Interviewer: A tryptophan sits on a helix of the target, a HicB family antitoxin from a type II toxin-antitoxin system of Schaedlerella arabinosiphila, in a site that also takes in strands bearing acidic side chains.

The target sequence is: MDAKYEVVIWWSKEDDCYLAEVPELPGCIADGESLPEVAAAIEEEIKLWIDVNKKRGIVIPEPKGRLMYA

The starting binder, a nanobody, is: QVQLQESGGGLVQAGGSLKLSCTASGLTISDNLMGWFRQIARKKREFVASIRGDTGDTNYLDSVKGRFIISRDDAKNTLYLQMNSLKPEDTAVYYCAARGLTGAYLTRVIADYWGQGTQVTVSS

Co-folded model of the target and the binder:
Amino acid sequence: MDAKYEVVIWWSKEDDCYLAEVPELPGCIADGESLPEVAAAIEEEIKLWIDVNKKRGIVIPEPKGRLMYA
Amino acid sequence: QVQLQESGGGLVQAGGSLKLSCTASGLTISDNLMGWFRQIARKKREFVASIRGDTGDTNYLDSVKGRFIISRDDAKNTLYLQMNSLKPEDTAVYYCAARGLTGAYLTRVIADYWGQGTQVTVSS
């Protein structure tokens, strides 16, 4: 993971899997059957999210760090 | 709004072929990660194949590699799945799915849009 974004991981009873999301990157989400799997998946999701949005000319949100959240 | 409509399903003998189509409206296939899933009753949807609209990169479920070919016709805004050397195990409802190109994976849990499905039945 090249950038220092917070990642939220939880078990989804509804989907019967782990879910991960990056709140600072809207729509950057992943799923996995185990914690290692979902961690690897969200890392790949972050890389592509940034790459595609940069190509579209979109400014990538800077990581705010934990203490900056309200 | 966005609609994905599958067609081309049917009954076929083992060893036969079918070509599925998914026509999209309200989205452009070349601007999306497109894919096919399949589902047997009471089981989770299973990933079959995907194609990235921007790069054309494809991925396949291991058990269908070499037998199934995903492709698209951007002018018709239509996604295809050519299914060759069909086996009884390929019997399922096949679904078309889409996700934005910022997404790395198209999964049973993570897709923005789904079609209604088309039945494929492979008899022995």

How are changes to it judged?

Designer: Every structure and every effect on binding is computed, from a prediction model's assessment of the interface, and none is measured. Nanobody numbering runs sequentially along the chain, without an antibody scheme.

Interviewer: Where does T107A, in the binder's CDR3 loop, land relative to the starting design?

Designer: Far below it, by prediction. T107 hydrogen-bonds to the target's D31 and rests against it. Alanine has no hydroxyl to offer that carboxylate, which may be why the binder can no longer be placed with confidence. T107 stays.

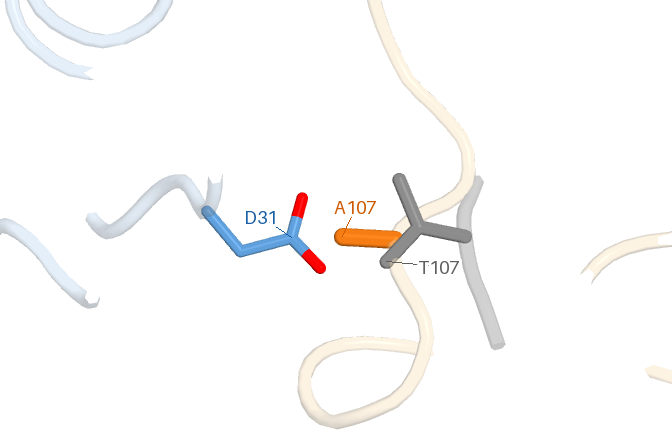
The binder's T107A change beside target D31, with the old side chain gray, the new one orange and target residues blue. Here and below, any dashes link polar atoms that lie close in one sampled model; some don't hold up in repeat predictions, and the text doesn't count them.

Interviewer: Is R52E, in CDR2, good or bad news for binding?

Designer: Very bad news, as modelled. R52 lies against the target's L48, and with glutamate no reliable complex emerges. A negative charge plausibly sits poorly near such an acidic site, so the change is dropped.

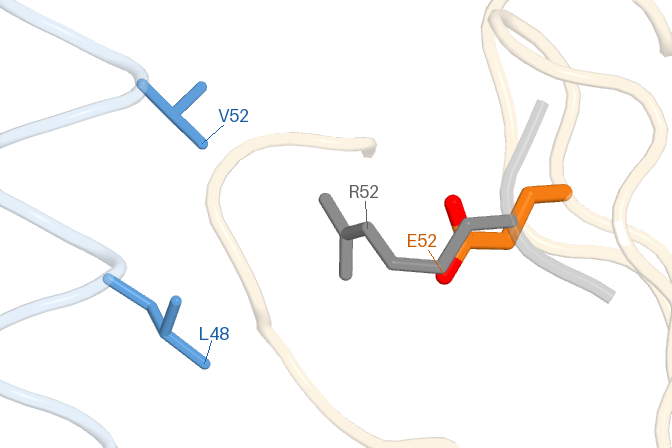
R52E with target L48 and V52.

Interviewer: Do A104M and R108T, both in CDR3, push affinity up or down?

Designer: Predicted affinity goes sharply down. A104 nestles against the target's E45 and L48, its backbone hydrogen-bonding to E45. R108 bonds to the backbone of target D15 and D16 and forms a salt bridge with E33. The variant has no dependable placement. Crowding at the helix or loss of the arginine's bonds could be responsible, and neither change is kept.

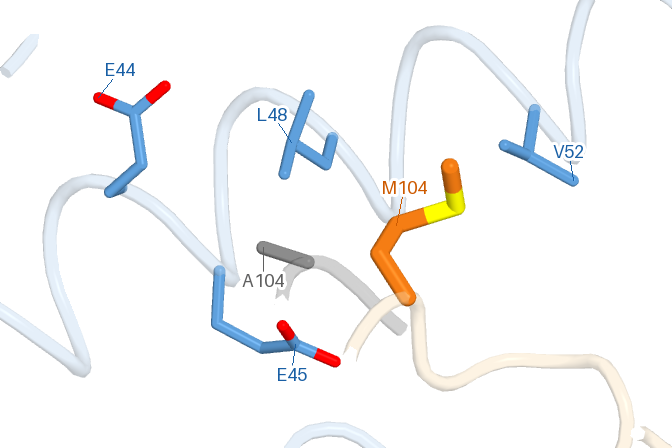
A104M with target E44, E45, L48 and V52.

Interviewer: Where does T102L with A104W land?

Designer: Far below the starting design in the predictions. The binder's T102 touches W49, the target's helix tryptophan, and nearby V52, while A104 sits against the same helix. With both enlarged, the binding arrangement becomes uncertain. The loop may lack room, though I can't blame either change alone.

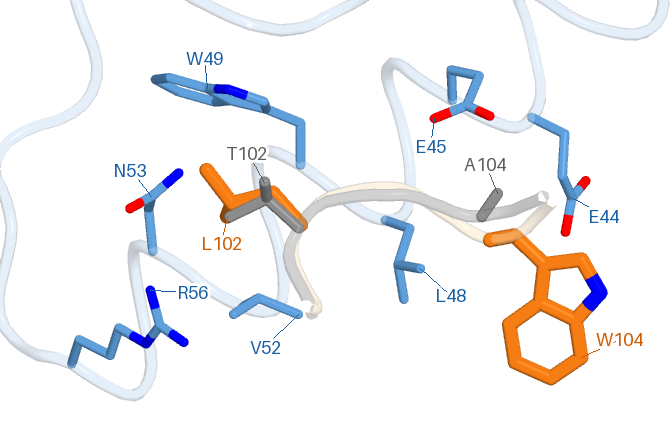
T102L and A104W laid onto the earlier pose, with target residues including E45, L48, W49 and V52.

Interviewer: What kind of news is N32Y, in CDR1?

Designer: Good news for predicted binding. Neither asparagine nor tyrosine keeps steady contact with the target, and elsewhere the binder's Y105 loses touch with target A41, so the contacts don't explain the gain. This becomes the best design so far, and N32Y carries forward.

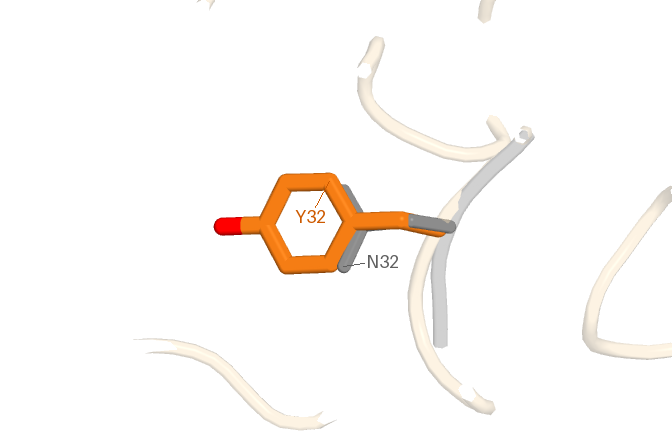
N32Y, with no target residue close enough to be drawn.

Interviewer: Which way does T102V push affinity?

Designer: Steeply down, in the model. Threonine touches the target's W49 and V52, whereas valine keeps only W49. The side chains are nearly the same shape, with a methyl replacing a hydroxyl, so I infer that the polar group matters even beside these hydrophobic residues. T102 stays.

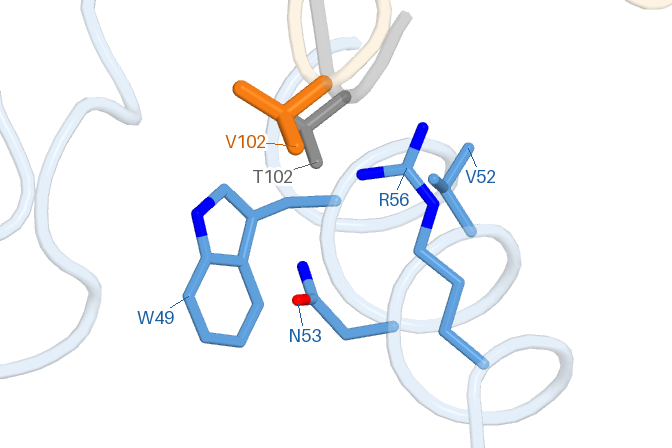
T102V with target W49, V52, N53 and R56.

Interviewer: Where does T102D with I110H land relative to the best design so far?

Designer: It is predicted far below. Aspartate loses the target's W49 and only grazes E45, L48 and V52. Histidine keeps isoleucine's contacts with target I29, A30 and D31, adding a hydrogen bond to D31. The binder's framework residue K44 gains bonds to target D16 and E33, but its R99 loses a hydrogen bond to the I29 backbone, and its V109 leaves target C17. The new bonds apparently don't offset the losses.

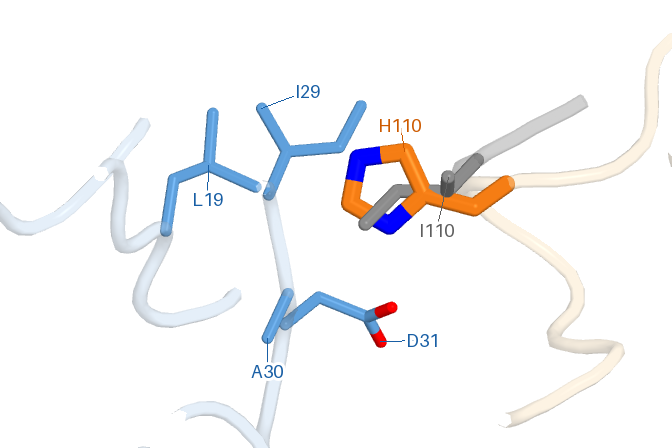
I110H with target L19, I29, A30 and D31.

Interviewer: Is R52D good or bad news?

Designer: Very bad news for modelled binding. In the best design so far, R52 only brushes the target's L48 and V52, yet aspartate leaves the complex without a convincing arrangement. As with glutamate, repulsion from the acidic target is a possible reason.

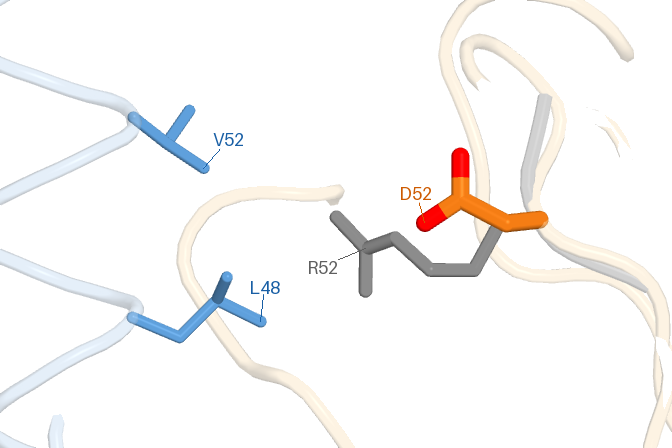
R52D laid onto the earlier pose, with target L48 and V52.

Interviewer: Does R99M, in CDR3, move affinity up or down?

Designer: Far down, by prediction. R99 hydrogen-bonds to the backbone of target I29 and forms a salt bridge with E45, linking strand and helix. Methionine is long but can supply neither interaction, which probably explains why the binder finds no settled position.

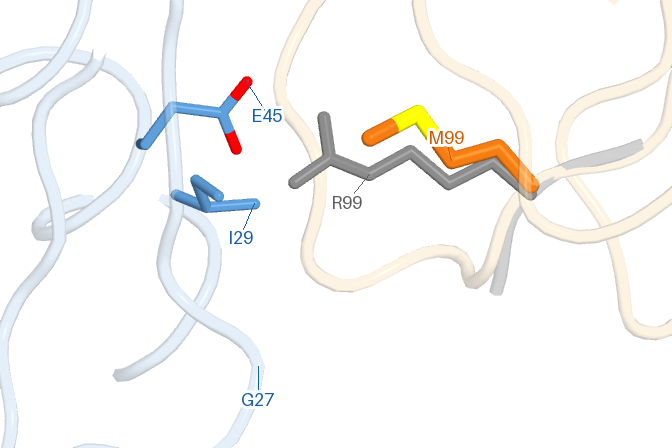
R99M laid onto the earlier pose, with target G27, I29 and E45.

Interviewer: Where does L101F, in the same loop, land?

Designer: Far below the best design so far, as computed. Leucine skims the target's L48, V52 and R56, while phenylalanine presses against V52 and R56. Closer contact doesn't guarantee a better design, and these contacts leave the drop unexplained.

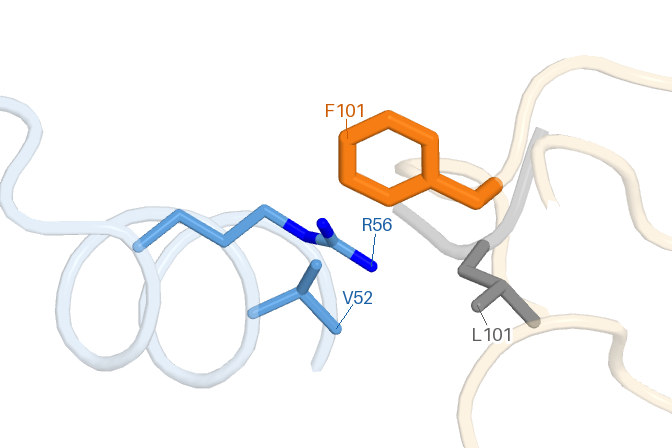
L101F with target V52 and R56.

Interviewer: What is the news on R99H with L101W?

Designer: Very bad for predicted binding. Histidine is shorter than arginine and mostly neutral, so it is unlikely to preserve the salt bridge to target E45. Tryptophan adds bulk where leucine lightly met the helix. No trustworthy complex results, and either change could be the cause.

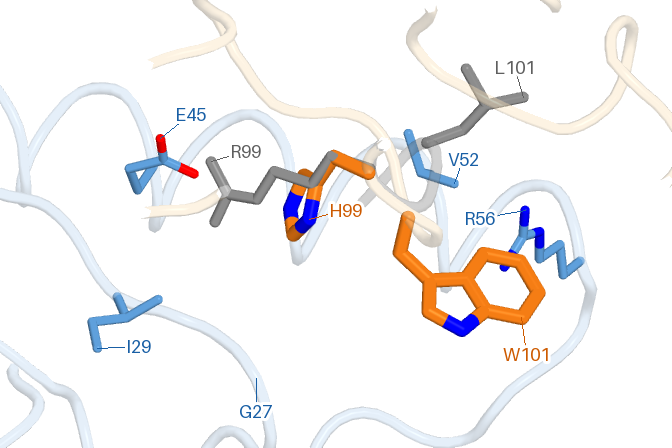
L101W and R99H laid onto the earlier pose, with target G27, I29, E45, V52 and R56.

Interviewer: Do R52S and I110V raise or lower affinity?

Designer: They are expected to lower it greatly. Serine removes the positive charge near the target's L48 and V52, and valine shortens the side chain lying on target I29, A30 and D31. The binder's placement is too uncertain to read new contacts, so I can't separate the effects.

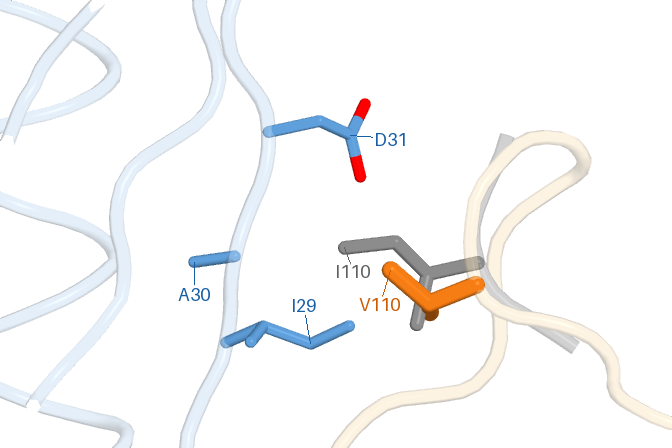
I110V with target I29, A30 and D31.

Interviewer: Where does T107S with I110T land?

Designer: Below the best design so far, in the predictions. Serine keeps the hydrogen bond to target D31 but loses threonine's packing there, and T110 holds target I29 while giving up A30 and D31. The binder's K44 and Y105 gain contacts, and its V109 loses target C17. Thinner packing along the strands may account for the decline.

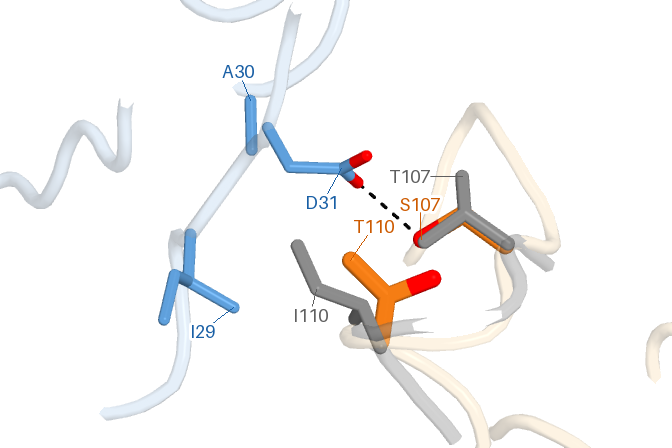
I110T and T107S with target I29, A30 and D31.

Interviewer: Is L101F together with Y105R good or bad news?

Designer: Bad news for computed binding. F101 rests on the target's V52, and R105 keeps tyrosine's contact with target E44 and its backbone hydrogen bond to E45. The binder's A104 gains target E44, but its T102 loses W49. The fall is smaller than with L101F alone, so arginine may compensate partly, perhaps through its charge near those glutamates. Neither change is kept.

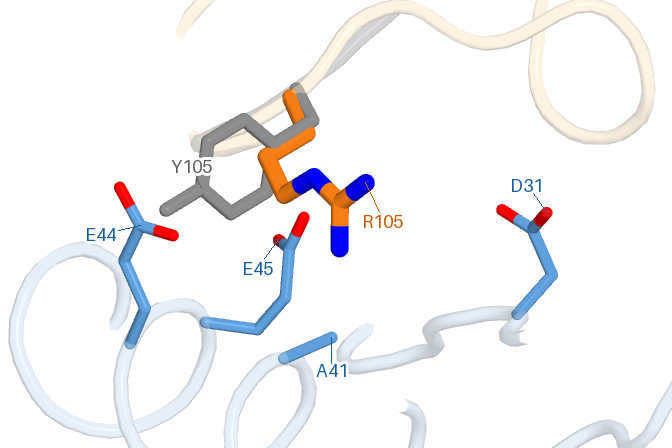
Y105R with target D31, A41, E44 and E45.

Interviewer: Do Y105T and I110A push affinity up or down?

Designer: Up, by prediction. Tyrosine lay against target E44 and bonded to E45 through its backbone, whereas threonine hydrogen-bonds to E45 with its side chain. Alanine gives up most of isoleucine's strand contacts, just grazing target I29.

The whole binder shifts. Its K44 gains a hydrogen bond to the target's D16 backbone and a salt bridge with E33. Its R99 lets go of target I29 and E45, its T102 leaves V52, and its R52 comes near the target's R56, another positive charge. The smaller side chains may permit a better overall fit despite those costs, though neither earns the credit alone. Both carry forward in the best design so far.

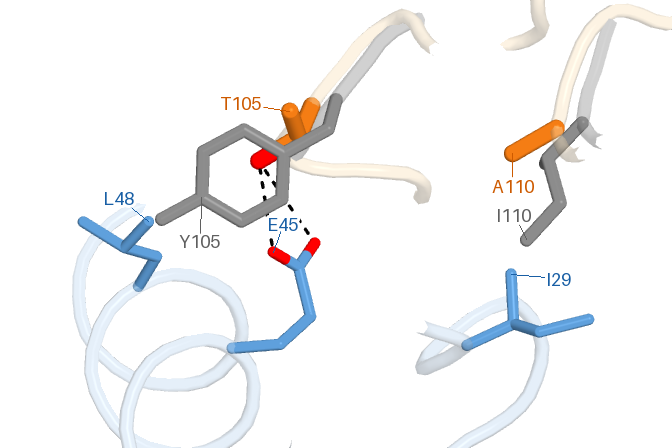
Y105T and I110A, with the old binder laid onto the new pose beside target I29, E45 and L48.

Interviewer: Where does L101R with T105L land relative to that design?

Designer: Far below it, as modelled. L101 now leans on the target's R56, so arginine would bring like charges together, and leucine cannot make T105's hydrogen bond to target E45. Either could explain why no clear binding arrangement appears, and both are dropped.

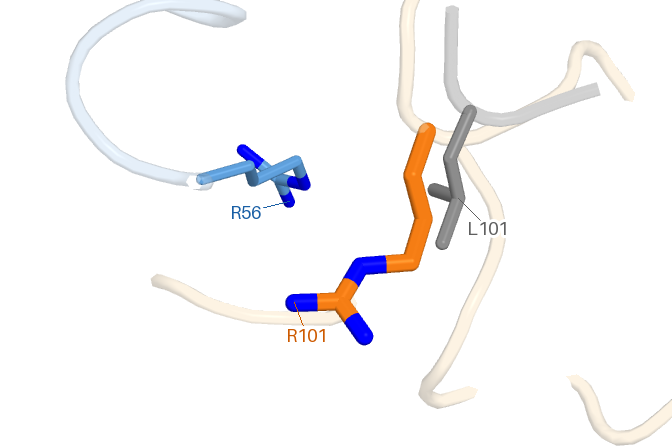
L101R with target R56.

Interviewer: Which design is best overall?

Designer: The one carrying N32Y, Y105T and I110A. It is predicted to be far better than the start, with moderate confidence in its interface.

Its sequence is: QVQLQESGGGLVQAGGSLKLSCTASGLTISDYLMGWFRQIARKKREFVASIRGDTGDTNYLDSVKGRFIISRDDAKNTLYLQMNSLKPEDTAVYYCAARGLTGATLTRVAADYWGQGTQVTVSS

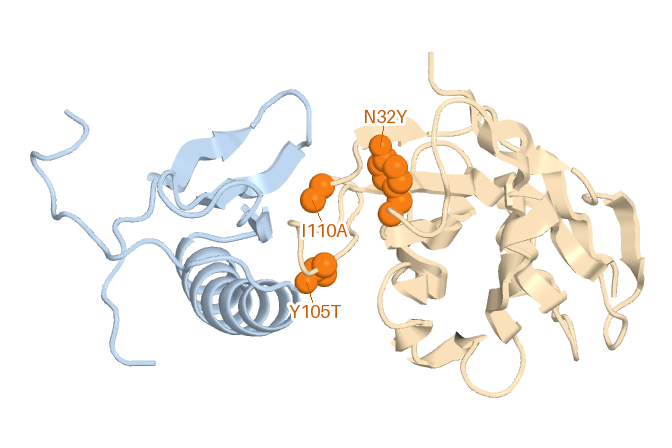
The whole final complex, with the target pale blue, the binder pale orange and the side chains changed by N32Y, Y105T and I110A as orange spheres.

Interviewer: What does this target want from a binder?

Designer: The predictions favor compact CDR3 side chains along the target's helix. T102 rests on target W49, bonds through its backbone to W49 and N53, and hydrogen-bonds to R56. Small A104 fits against target L48 and V52, T105 offers a hydroxyl to E45, and L101 lies on R56.

Along the strands and loops, they favor positive side chains: the binder's K44 at target D16 and E33, its R108 at the D15 backbone, and its R99 at the G27 backbone. The binder's V109 adds nonpolar packing against target D15, L19 and D31. Tyrosine is favored at binder position 32 for no visible reason, and alanine at 110 is supported only in company with T105.

The predictions argue against acids at binder position 52, aromatic rings at 101, and replacing R99 or T102. Bulk at 104 also looks risky, though it appears only alongside other changes. Removing T107's hydroxyl is costly in the starting pose, but its bond to target D31 is absent from the final one, so each preference deserves a fresh look when the binder shifts.